Nanobody recognition of a bacterial ribbon-helix-helix domain-containing protein

Target sequence: MTVERVQTGLRIEKRILKVLKAVAEYHDLSLGDLLEGIVLHAFEGKCAFGPQSLQRIQTLKRVYDLDLDATASHQLVEP

Starting nanobody, numbered sequentially along the chain: EVQLVESGGGLVQPGGSLRLSCAASGRTVSGYDMGWFRQAPGQEREFVALILIKIGITDYSDSAKGRFTISRDNAKNTVYLQMNSLKPEDTGVYFCAAAENGFFGSWYWGQGTQVTVSS

All structures and outcomes here are computed, and none has been checked by experiment.

1. With D33Q+L52V in the nanobody, predicted affinity falls sharply. In the parent sequence, D33 of CDR1 forms a hydrogen bond to target Y26 and a salt bridge with target R56, while L52 of CDR2 lies against target Y26, R56 and T59. The variant cannot be placed reliably. Losing the charge, shortening the hydrophobic side chain, or both could be responsible.

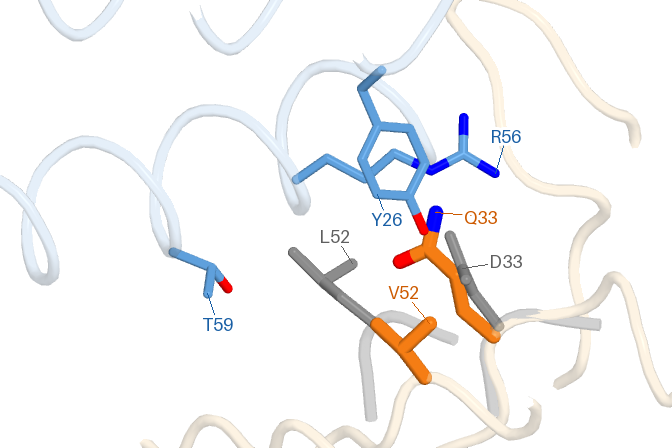
D33Q+L52V overlaid on the parent pose near target Y26, R56 and T59, with old side chains gray, new ones orange and target residues blue. Only one of the repeated predictions is pictured each time, with dashes for its possible hydrogen bonds; the text counts only contacts that most of the models share.

2. The CDR2 pair I53V+I55F is favored by the calculation. Binder V53 keeps the backbone hydrogen bond to target Y26. Where I55 reached only that tyrosine, F55 also covers target E25 and L60, suggesting that a broad ring fills this surface better, although neither replacement is tested alone. Both enter the parent sequence.

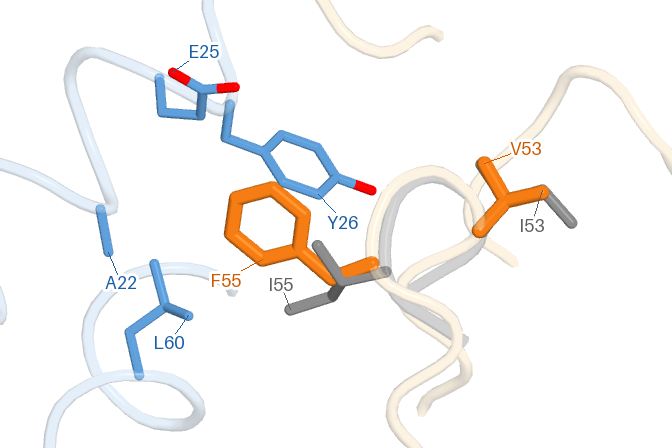
I53V+I55F with target A22, E25, Y26 and L60.

3. K54E, also in CDR2, gives a much poorer predicted binder. The lysine forms a salt bridge with target D28 and hydrogen bonds to the backbone of target E25 and Y26. Glutamate gives these up and pairs with target R56 instead, while binder D33 loses its hydrogen bond to target Y26. The new ion pair apparently cannot repay the disruption.

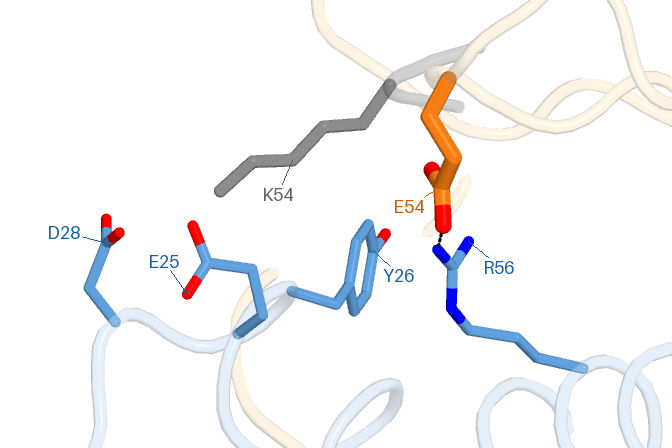
K54E with target E25, Y26, D28 and R56.

4. D33E scores far below the parent sequence. The aspartate engages both Y26 and R56 of the target, whereas the glutamate variant has no dependable binding geometry. Since the charge is unchanged and only a methylene group is added, the site probably requires a carboxylate at a particular distance from the backbone.

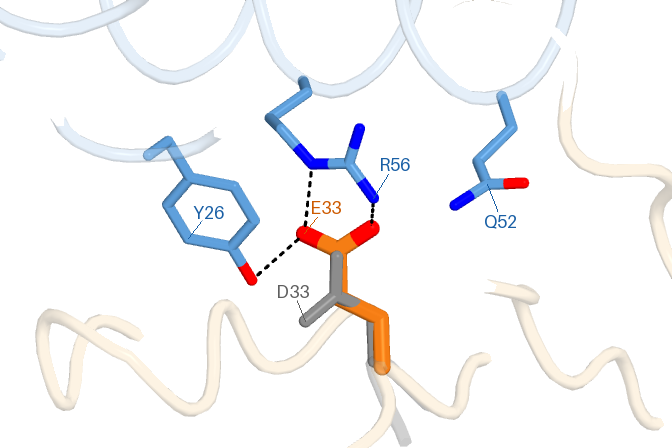
D33E with target Y26, Q52 and R56.

5. Predicted binding is weaker with V53N+F55M. Binder N53 adds a hydrogen bond to target Y26, but M55 no longer reaches target L60, and binder L52 loses touch with target R56 and L60. The added polar contact seems to be worth less than the lost packing.

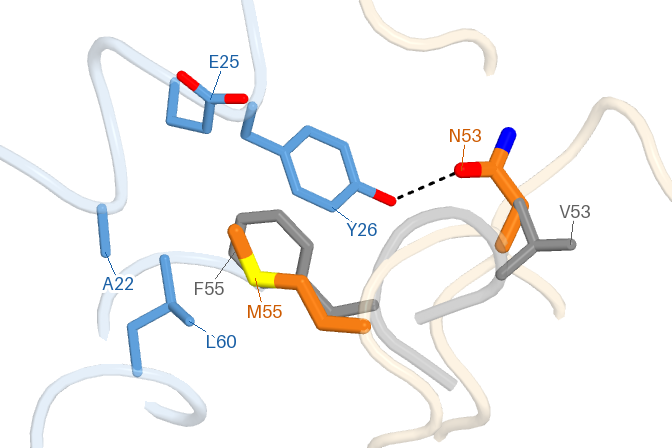
V53N+F55M with target A22, E25, Y26 and L60.

6. L52Y+D59R is strongly disfavored by the calculation, which finds no convincing complex. In the parent sequence, D59 of CDR2 forms a hydrogen bond to target T59 and a salt bridge with target R62. Arginine would bring like charges together there, and tyrosine may be too bulky for the space held by binder L52.

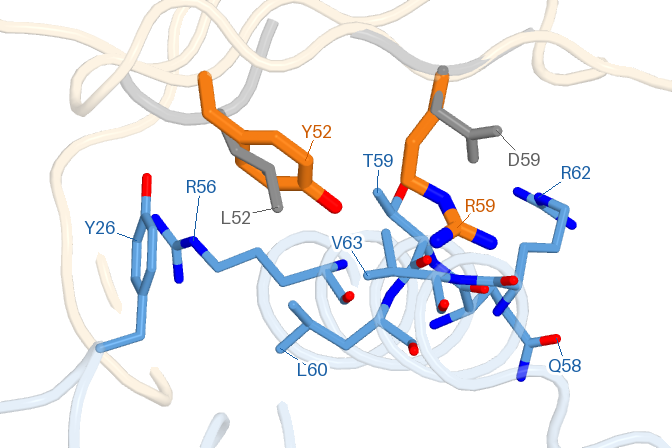
L52Y+D59R overlaid on the parent pose near target Y26, R56, T59 and R62.

7. Predicted affinity rises with F103L+S106H in CDR3. Leucine retains the phenylalanine's contacts with target H27, L29, L34 and F49, and its backbone makes hydrogen bonds to target G50 and S53 that the parent lacks. The smaller side chain may let the loop settle more closely. H106, like the serine, only grazes target Q52, but its contribution cannot be separated. Both replacements are kept.

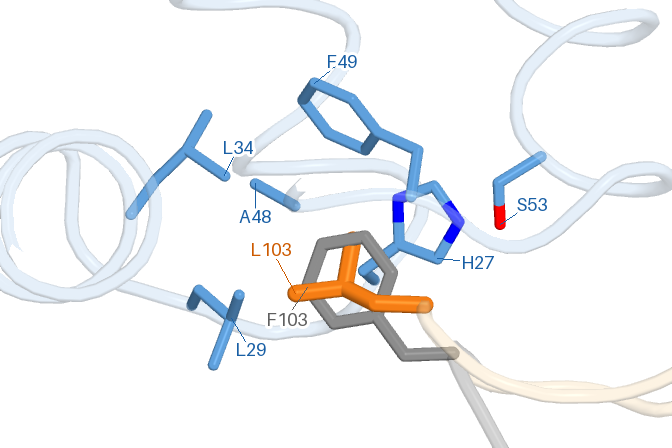
F103L with target H27, L29, L34, F49 and S53.

8. N101L scores above the parent sequence and is carried forward. This CDR3 asparagine makes only slight contact with target Q52 and R56, whereas the leucine's backbone forms a hydrogen bond to R56. Binder F104 and W107 also gain hydrogen bonds, to target Q52 and the backbone of target P51 respectively. The leucine side chain has no clear partner, so the benefit may come through loop shape.

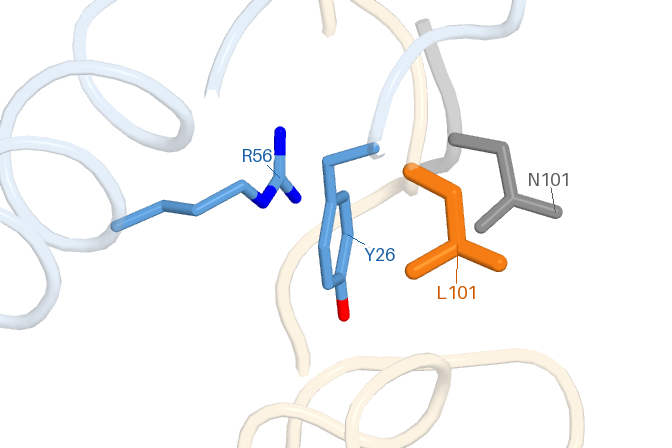
N101L with target Y26 and R56.

9. F55L+F104G makes predicted binding much weaker. In CDR3, F104 covers target H41, A48, F49 and G50, a surface that glycine leaves bare. In CDR2, L55 touches only target Y26, where the phenylalanine also reaches target A22, E25 and L60. Both replacements remove an aromatic ring, and the loss of buried surface is the likely cost.

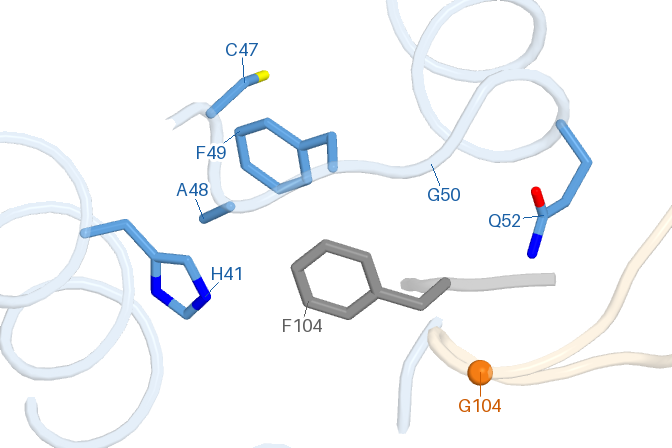
F104G with target H41, A48, F49, G50 and Q52.

10. Predicted affinity drops steeply for L50I+L103P. In CDR2, binder residue 50 trades its contact with target Q55 for one with target T59. Binder P103 keeps target H27 and the backbone bond to target G50, but loses target L29, L34 and F49 and the bond to target S53. Proline, with its short ring and no backbone NH, probably suits this pocket poorly.

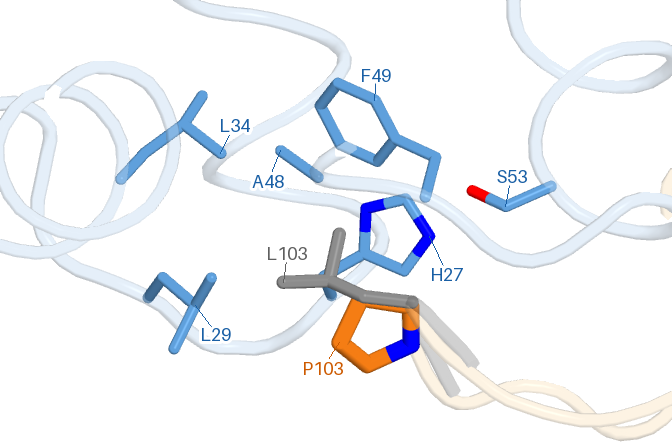
L103P with target H27, L29, L34, F49 and S53.

11. The calculation heavily disfavors L52I+F55R and leaves the variant's position uncertain. In the parent sequence, binder L52 and F55 both rest against target Y26 and L60. Isoleucine moves the branch closer to the backbone and arginine brings charge to a largely nonpolar patch, so either might spoil the fit.

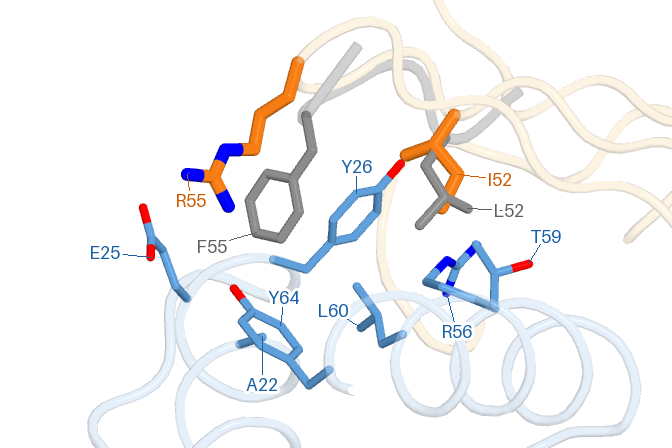
L52I+F55R overlaid on the parent pose near target Y26, R56, T59 and L60.

12. D33L+F55L is a far poorer predicted binder, with no trustworthy model of the complex. Leucine at binder position 33 can offer neither the hydrogen bond to target Y26 nor the salt bridge with target R56. At position 55 it removes the ring spanning target A22, E25, Y26 and L60, which may compound the loss.

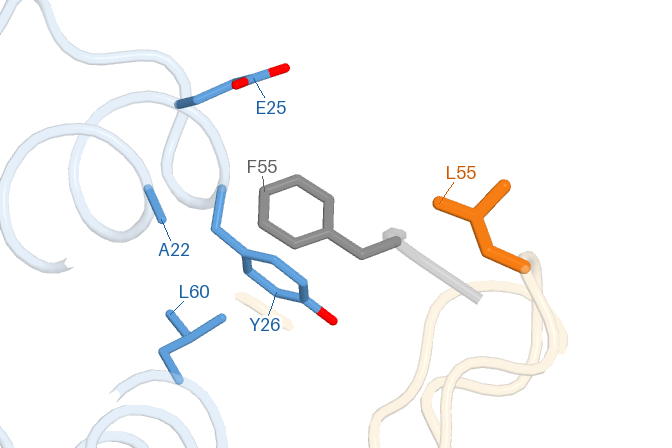
F55L overlaid on the parent pose near target A22, E25, Y26 and L60.

13. Predicted affinity falls with F55Y+F104Y, which adds a hydroxyl to each ring. Binder Y104 gains hydrogen bonds to target H41 and the backbone of target A48, but Y55 retains only target Y26, and binder L52 loses target R56 and L60. As in step 5, new hydrogen bonds appear not to offset poorer CDR2 packing, although Y104 alone is untested.

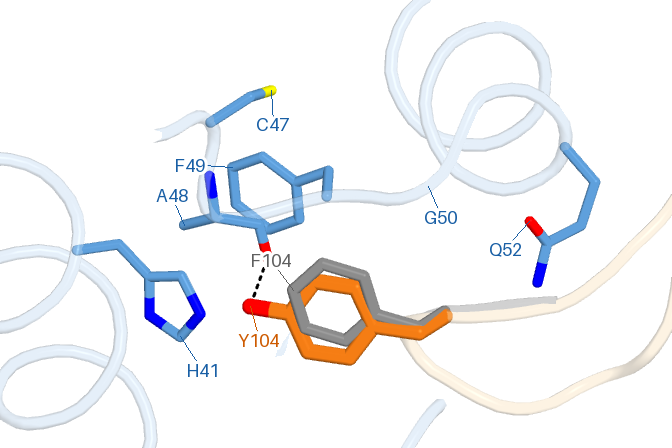
F104Y with target H41, A48, F49 and G50.

14. I57Q+L101D scores well below the parent sequence and yields no reliable arrangement. I57 of CDR2 only brushes target T59 and V63, and binder L101 binds target R56 through its backbone. Aspartate might seem a natural partner for that arginine, and these contacts do not explain the result.

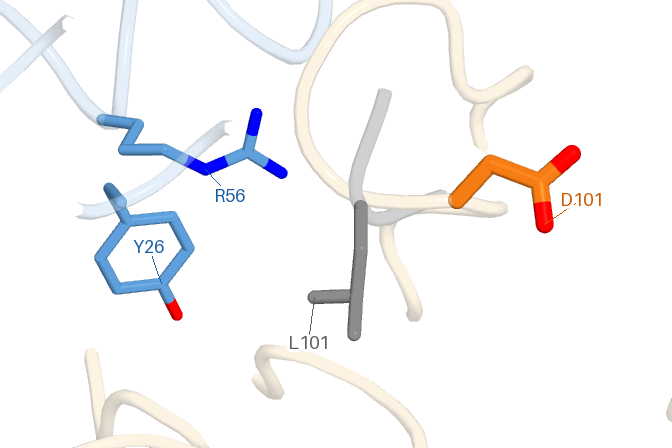
L101D overlaid on the parent pose near target Y26 and R56.

15. V53T+L103V is disfavored by the calculation. Binder T53 preserves the backbone hydrogen bond to target Y26. V103 still meets target H27 and F49, but loses target L29 and L34 and the bond to target S53. Valine is probably too short for a pocket that leucine and phenylalanine both span.

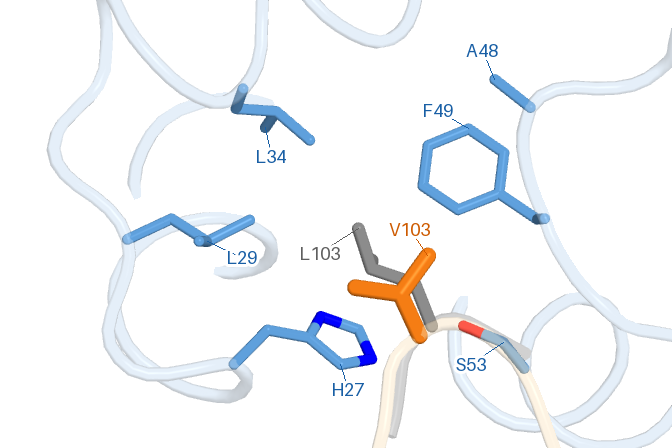
L103V with target H27, L29, L34, F49 and S53.

16. With L52A alone, predicted binding is far weaker. The leucine sits among target Y26, R56, T59 and L60, while alanine scarcely reaches Y26, and binder L50 also loses target Q55. This step isolates the leucine's importance, which presumably lies in filling the space between those residues.

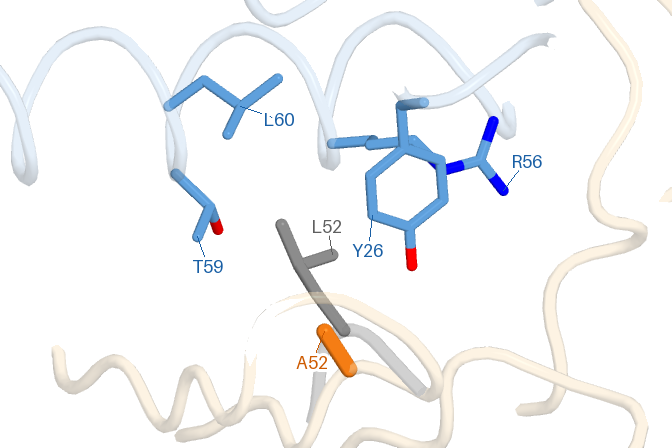
L52A with target Y26, R56, T59 and L60.

17. L52Q+L101F brings a large fall in predicted affinity, and the variant cannot be positioned with confidence. Glutamine puts a polar amide where binder L52 meets target Y26 and L60. Phenylalanine at binder position 101 might also disturb the backbone bond to target R56, but the two effects cannot be told apart.

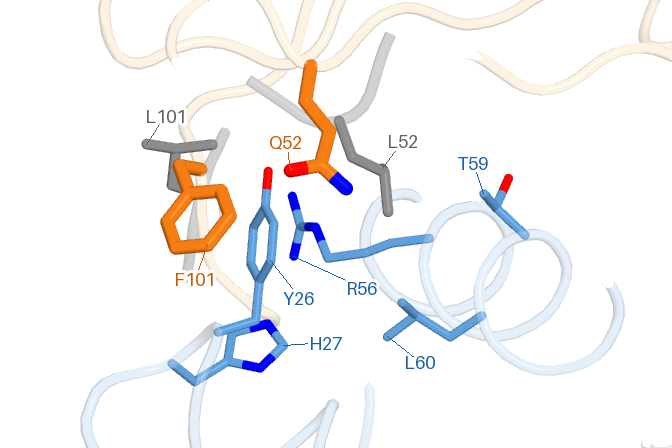
L52Q+L101F overlaid on the parent pose near target Y26, H27, R56 and L60.

18. The L52S+G102K variant scores far below the parent sequence. Binder S52 makes only marginal contact with target Y26, much as alanine does. In CDR3, the backbone of K102 keeps the glycine's hydrogen bond to target Q52 but exchanges target R56 for target S53. Step 16 suggests that losing the leucine could suffice, leaving the lysine's effect unknown.

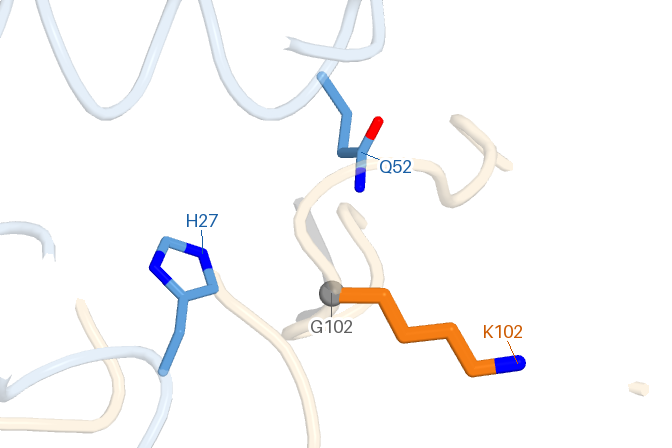
G102K with target H27 and Q52.

The best design is that of step 8, which carries I53V+I55F+N101L+F103L+S106H. It is a much better predicted binder than the starting nanobody, and its interface is modelled with confidence.

Final sequence: EVQLVESGGGLVQPGGSLRLSCAASGRTVSGYDMGWFRQAPGQEREFVALILVKFGITDYSDSAKGRFTISRDNAKNTVYLQMNSLKPEDTGVYFCAAAELGLFGHWYWGQGTQVTVSS

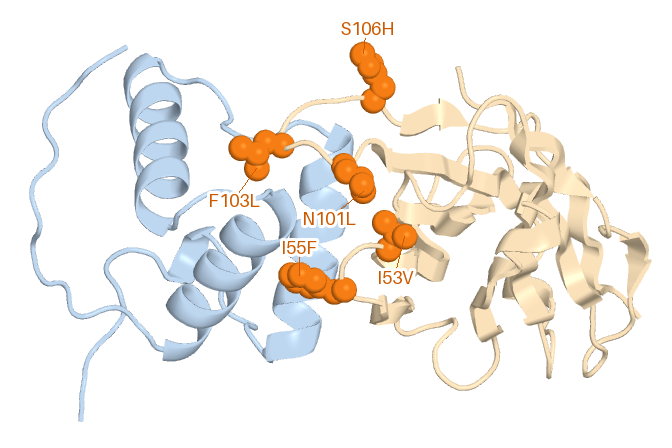
The final complex, with the target pale blue, the binder pale orange and the side chains that differ from the start shown as orange spheres.

The predictions favor a binder that surrounds target Y26 and R56 with closely fitted side chains: a short carboxylate at position 33, leucine at 52, a positive lysine at 54 facing target D28, and phenylalanine at 55 reaching target L60. Binder D59 complements target R62. In CDR3, they favor leucine at 103 in the pocket of target H27, L29, L34 and F49, an aromatic ring at 104 against target H41 and A48, and leucine at 101, in a loop whose backbone bonds to target G50, Q52, S53 and R56. They argue against lengthening D33, reversing the charge of K54 or truncating L52. With less certainty, because the replacements come in pairs, they also argue against shrinking binder residues 103 and 104, or trading nonpolar packing for extra hydrogen bonds.